Researcher: The surface this minibinder covers is broad and mostly helical, with aromatic and aliphatic patches among many arginines and lysines. It belongs to a DUF3106 domain-containing protein from Comamonas terrigena.

Target sequence: MIGAERGPASKTCSPECQRDRNNDKEKKRYQRVKLTPAWQETRTDYLARLKDRLQNDAAFAARYVAGRRAAVRKYRAELEKDPVRWAKYQERHRAWFHNLTPEQRDNARAQNRAWYANLDPEFKRLFLLQLREKRAHKRLQELEGLHGQE

Starting binder: NDEEEYIEFQVAQRQFNKEMNDLQDLFKSSGGSSSPEIVKEIKKAISKILDSFAELFPDYDFDFDD

Backbone model:
């Protein structure tokens, strides 16, 4: 057995320096790999397995969404400190939503309507009150943003 | 990567519906509208579920043809 001797204090490159060099090499390698047909095939296979598992494993789907929510909350806390990064994040999400195909948009609408149609009447009333409040806040934000329009 | 984001949207939408259905079941089993305290907590929970979805998809607006 070879005991790993953690370098003597006299090393010329600190652990932080070495870690930075390794991170840069990984970024450059990743950009090259993304251009290859092998990477594209691996990505496609990954997405197919992810979709299948999310569709057929409810416990995994719940954990996946909860993890995404937690990650986004943490990420937004960091982004709010940097207006440039925050603006880029918002632009990406806005751009994605506008790029849905008509079929994708229709599917989302149909799922919402099917769920909504089966709500208990008393619960539906409470849901609509909260949804209307949220829409009203969004409408006010849009009106406040109508600087220089027309 | 749009394909992965659309898959994530579909799953988030299903999770939203499940969370709302579970809340609806709790509302009904707790006596429904007969308790002002239950109504207050249900409204708060609905708002939280709406906000949680908006964390992932802030520009999505639900469309029920109203």

How does the binder sit there?

Modeller: It lays two helices and an acidic, aromatic tail against the target. Every structure and binding outcome here is computed, not measured. Each mutant is built on the baseline, the best design so far, and compared with it.

Researcher: What does G32T+I46R do?

Modeller: It is predicted to bind worse. Binder Ile46, in the second helix, lies against target Phe123, Leu126, Phe127 and Gln130. Arginine keeps those neighbours and adds hydrogen bonds, but a charge may suit this oily patch poorly. In the connecting loop, Thr32 finds no steady partner and Ser33 loses its hydrogen bonds to target Glu122, so either edit could be responsible.

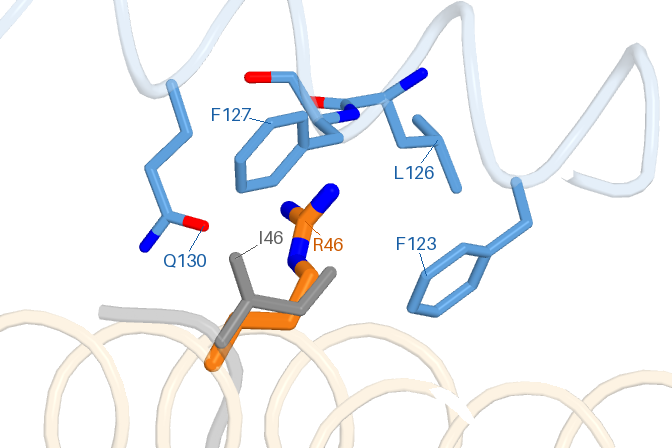
I46R beside target Phe123, Leu126, Phe127 and Gln130, with the old side chain gray, the new one orange and target residues blue, as in every close-up. Each close-up shows one of several predicted models, with close polar atoms joined by dashes; only those that persist from model to model count as bonds in the text.

Researcher: And E19K+D63A?

Modeller: Computed binding is about the same. Lys19, in the first helix, puts a like charge near target Arg69, where glutamate forms a salt bridge. Ala63 gives up the tail's bridge to target Arg109. New hydrogen bonds elsewhere may compensate. The baseline stays.

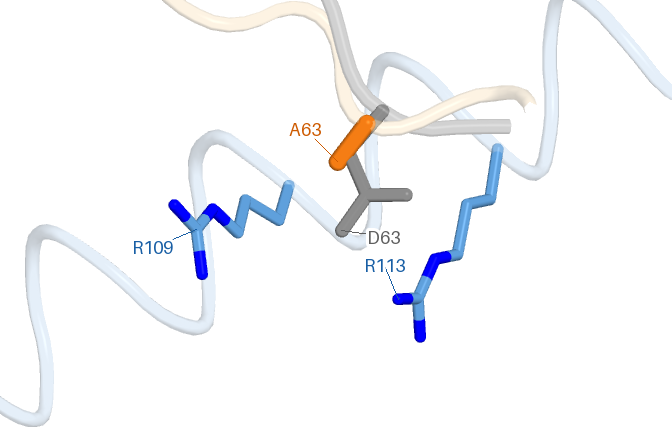
D63A with target Arg109 and Arg113.

Researcher: How about Q24N+F62Q?

Modeller: The prediction hardly moves, and neither edit is kept. The shorter Asn24 still reaches target Leu119, Phe123 and the backbone of Asp120. Binder residue 62 hydrogen-bonds to target Arg135 through its own backbone, which glutamine does just as well.

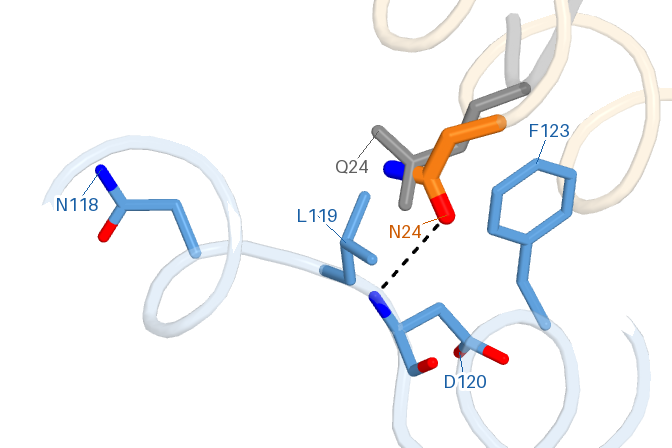
Q24N near target Leu119, Asp120 and Phe123.

Researcher: What happens with E3V+L50M?

Modeller: It ties with the baseline in the prediction. Valine, like glutamate, rests against target Leu47. Met50, in the second helix, adds target Phe127 and Lys134 to leucine's contacts with Gln130 and Leu131, yet the wider reach brings no net gain.

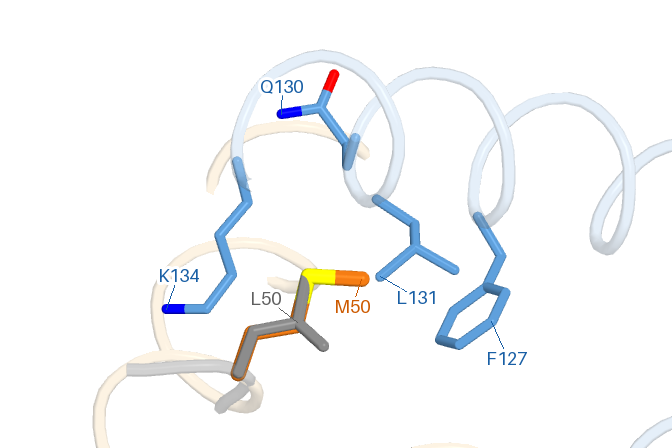
L50M among target Phe127, Gln130, Leu131 and Lys134.

Researcher: What about Q15E+I46V?

Modeller: Predicted binding holds level, so the baseline stands. Glu15 keeps target Val65 and adds Ala62. Val46 loses target Leu126 but stays against Phe123, Phe127 and Gln130, suggesting that this patch tolerates a smaller nonpolar side chain.

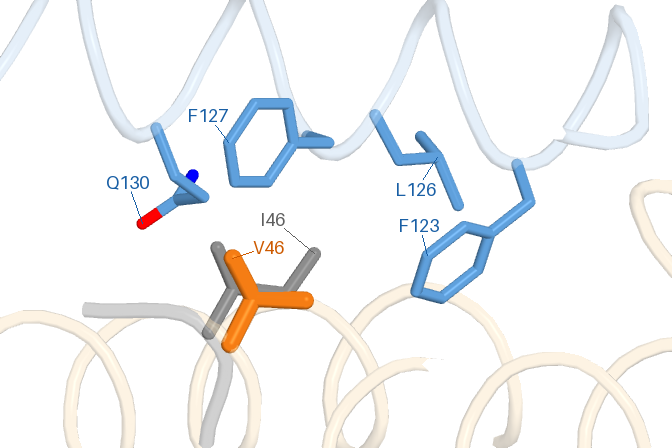
I46V with target Phe123, Leu126, Phe127 and Gln130.

Researcher: And Q15M+D59S?

Modeller: The two designs are comparable by the score, and the baseline remains. Met15 also touches target Ala62 and Val65. In the tail, Asp59 lies against target Arg94 and Phe97, whereas serine leaves Phe97 and hydrogen-bonds to the Arg94 backbone.

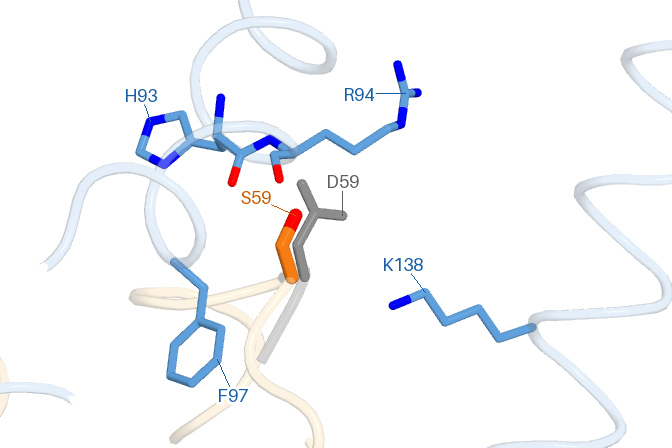
D59S near target His93, Arg94 and Phe97.

Researcher: How does Q13S+Y60M fare?

Modeller: It comes out even in the prediction and is set aside. Ser13 is too short for glutamine's hydrogen bonds to target Asn112 and the Ala108 backbone. Met60 stays against target Phe97 but lacks tyrosine's hydrogen bond to Asn112. The contacts don't explain why these losses cost so little.

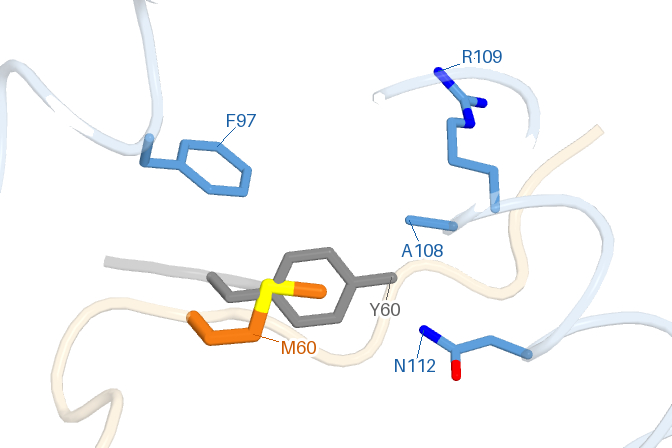
Y60M beside target Phe97 and Asn112.

Researcher: What comes of E8L+K43T?

Modeller: This mutant is predicted to bind better and becomes the baseline. Binder Glu8, in the first helix, has a hydrogen bond to target Tyr64 and a salt bridge to Arg68. Leucine trades these for nonpolar contact with both, plausibly suiting the ring and the arginine's hydrocarbon stem. Thr43 keeps target Gln130, leaves Leu126 and removes a positive charge facing a basic target. Binder Ser47 also gains a hydrogen bond to target Lys134. Neither edit can be credited alone.

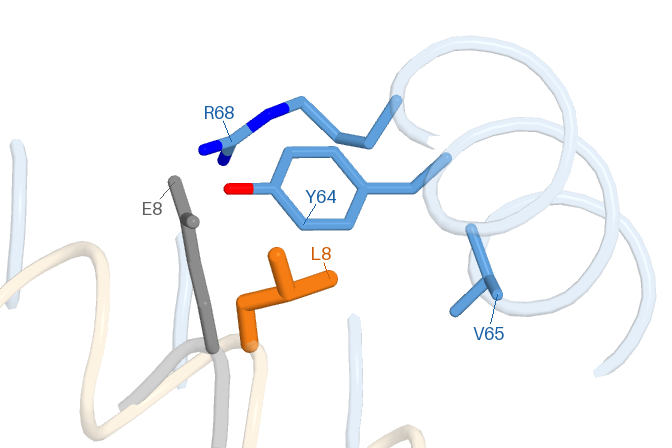
E8L with target Tyr64, Val65 and Arg68.

Researcher: From there, what does I46L+F62M do?

Modeller: Computed binding is essentially unchanged, so neither edit carries forward. Leu46 meets the same target residues as isoleucine. Met62 keeps the backbone hydrogen bond to target Arg135 but loses the contact with Leu131 that phenylalanine makes in this baseline.

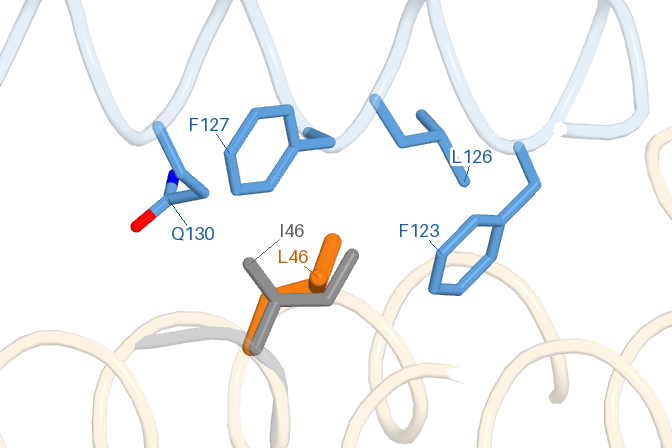
I46L against target Phe123, Leu126, Phe127 and Gln130.

Researcher: And E5P+L8I?

Modeller: That pair is predicted to weaken binding and is dropped. Pro5 still touches target Trp96 but loses the salt bridge Glu5 now makes with Arg68. Ile8 keeps target Tyr64 and Arg68. The missing bridge may matter, as may the poorer fit of proline and branched isoleucine to a helix.

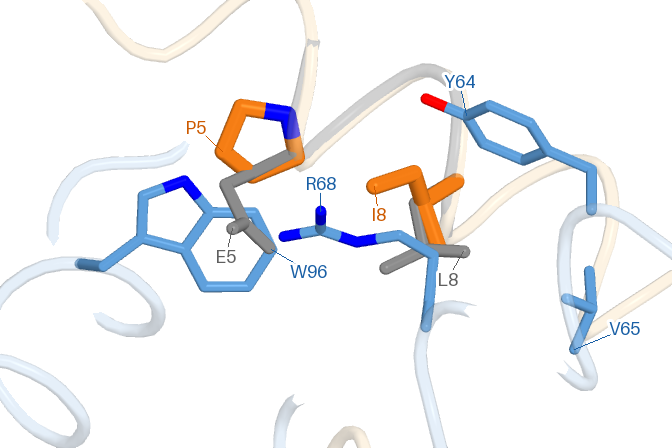
L8I and E5P with target Tyr64, Arg68 and Trp96.

Researcher: What about E3D+Q13M?

Modeller: There is no clear predicted difference, and the baseline holds. Asp3 stays against target Leu47. Met13 replaces hydrogen bonds to target Ala108 and Asn112 with close contact along Gln111 and Asn112, another hint that those bonds are dispensable.

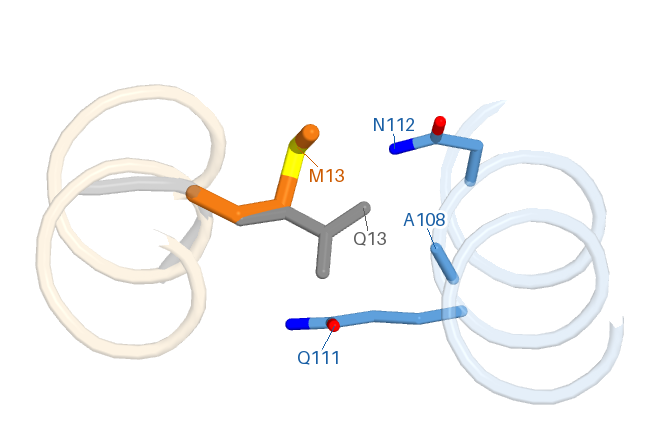
Q13M beside target Ala108, Gln111 and Asn112.

Researcher: How does L8A+E55K compare?

Modeller: It is inferior by the score and is discarded. The small Ala8 keeps target Arg68 but no longer reaches Tyr64. Binder Glu55, in the second helix, bridges to target Arg69 and Arg73, while lysine has only a backbone hydrogen bond to Arg76. Both lost packing and a reversed charge among arginines are plausible causes.

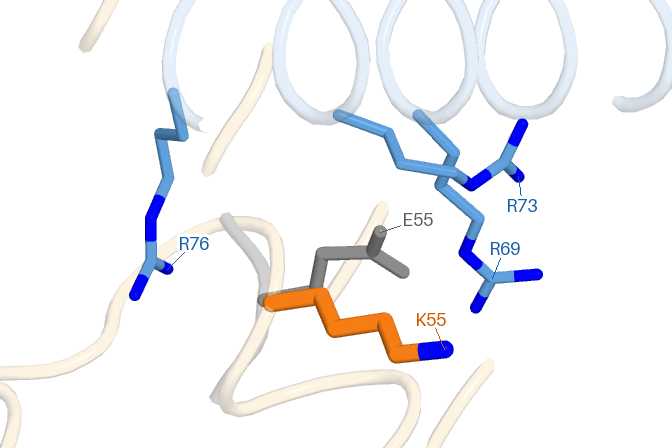
E55K near target Arg69, Arg73 and Arg76.

Researcher: And N17M+T43S?

Modeller: Predicted binding stays about level, and neither is adopted. Met17 extends asparagine's contact with target Trp115 to Gln111 and Asn112, and Ser43 keeps target Gln130. Contacts lost in the binder's tail may offset the additions.

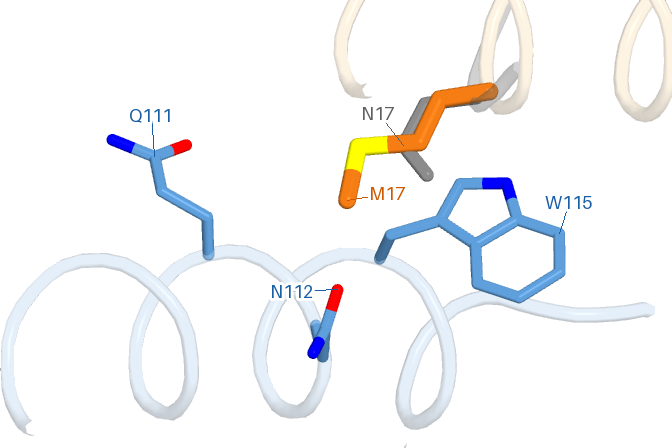
N17M with target Gln111, Asn112 and Trp115.

Researcher: What happens with F57V+D66E?

Modeller: Computed binding goes down, leaving the baseline in place. Val57 still touches target Trp96, though probably less fully than phenylalanine's ring. Binder Asp66 only grazes target Tyr116, and glutamate has no steady partner. Binder Glu5 also loses target Trp96, and binder Asp61 its bridge to Arg135, so the tail may sit less well.

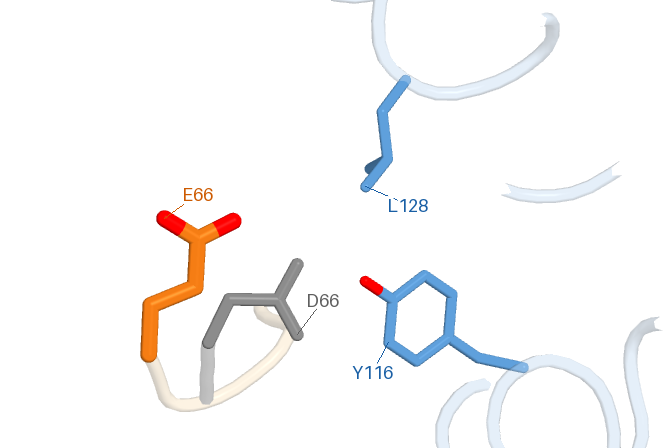
D66E near target Tyr116 and Leu128.

Researcher: How about F16M+S52Q?

Modeller: It draws level in the prediction and isn't kept. Met16 loses phenylalanine's contacts with target Trp115 and Phe127. Gln52 leans against target Arg69, where serine makes a backbone hydrogen bond. Why the aromatic contacts can go so cheaply isn't clear from the structure.

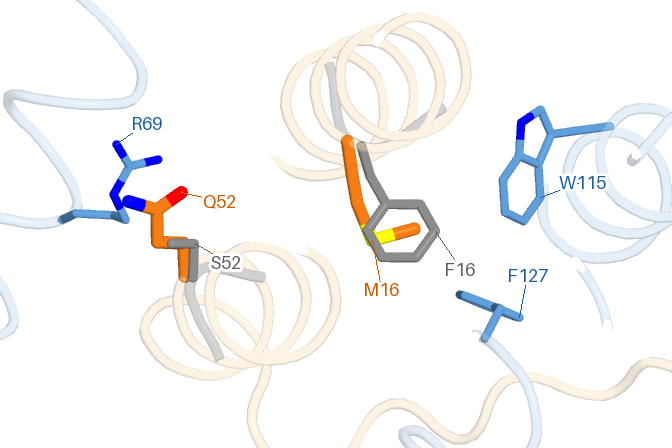
S52Q and F16M with target Arg69, Trp115 and Phe127.

Researcher: And V11A+D59Y?

Modeller: It comes out ahead in the prediction, and both edits enter the baseline. Ala11, in the first helix, keeps target Leu54 but loses Val65. Binder Asp59 by now forms a salt bridge with target Lys138. Tyrosine instead lies against target Gln90, His93, Arg94 and Lys138 and hydrogen-bonds to Gln90. A broad ring with a polar tip plausibly suits these long side chains, though alanine may contribute too.

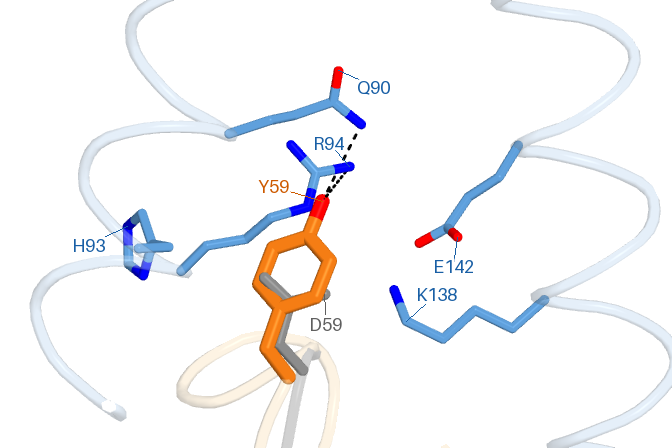
D59Y among target Gln90, His93, Arg94 and Lys138.

Researcher: Which design is best overall?

Modeller: The one carrying E8L+V11A+K43T+D59Y. It is predicted to bind far better than the start, with a confidently modelled interface.

Final binder: NDEEEYILFQAAQRQFNKEMNDLQDLFKSSGGSSSPEIVKEITKAISKILDSFAELFPYYDFDFDD

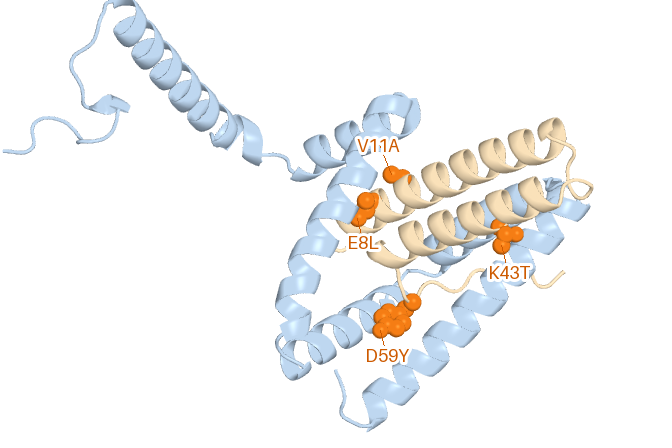
The whole final complex, with the target pale blue, the binder pale orange and side chains that differ from the start as orange spheres.

Researcher: So what does this target want from a binder?

Modeller: The predictions favor nonpolar cover over target Trp115, Phe123, Leu126, Phe127 and Leu131, supplied by binder Met20, Leu23, Phe27, Ile46, Leu50 and Phe64, among others. Position 46 accepts isoleucine, leucine or valine. Binder Phe9, Phe57 and Tyr60 cover target Trp96 and Phe97, while acidic Glu4, Asp51, Glu55 and Asp61 pair with target Arg43, Lys134, Arg73 and Arg135.

Not every salt bridge is needed. The favored design has leucine at binder position 8, against target Tyr64 and Arg68, and tyrosine at 59, beside target His93 and Arg94, along with the small Ala11 and uncharged Thr43. Binder positions 13 and 15 appear tolerant.

The predictions argue against positive charge at binder positions 46 and 55, proline at 5, alanine or isoleucine at 8, and valine at 57. Each appears alongside another edit, so these are cautions rather than isolated effects.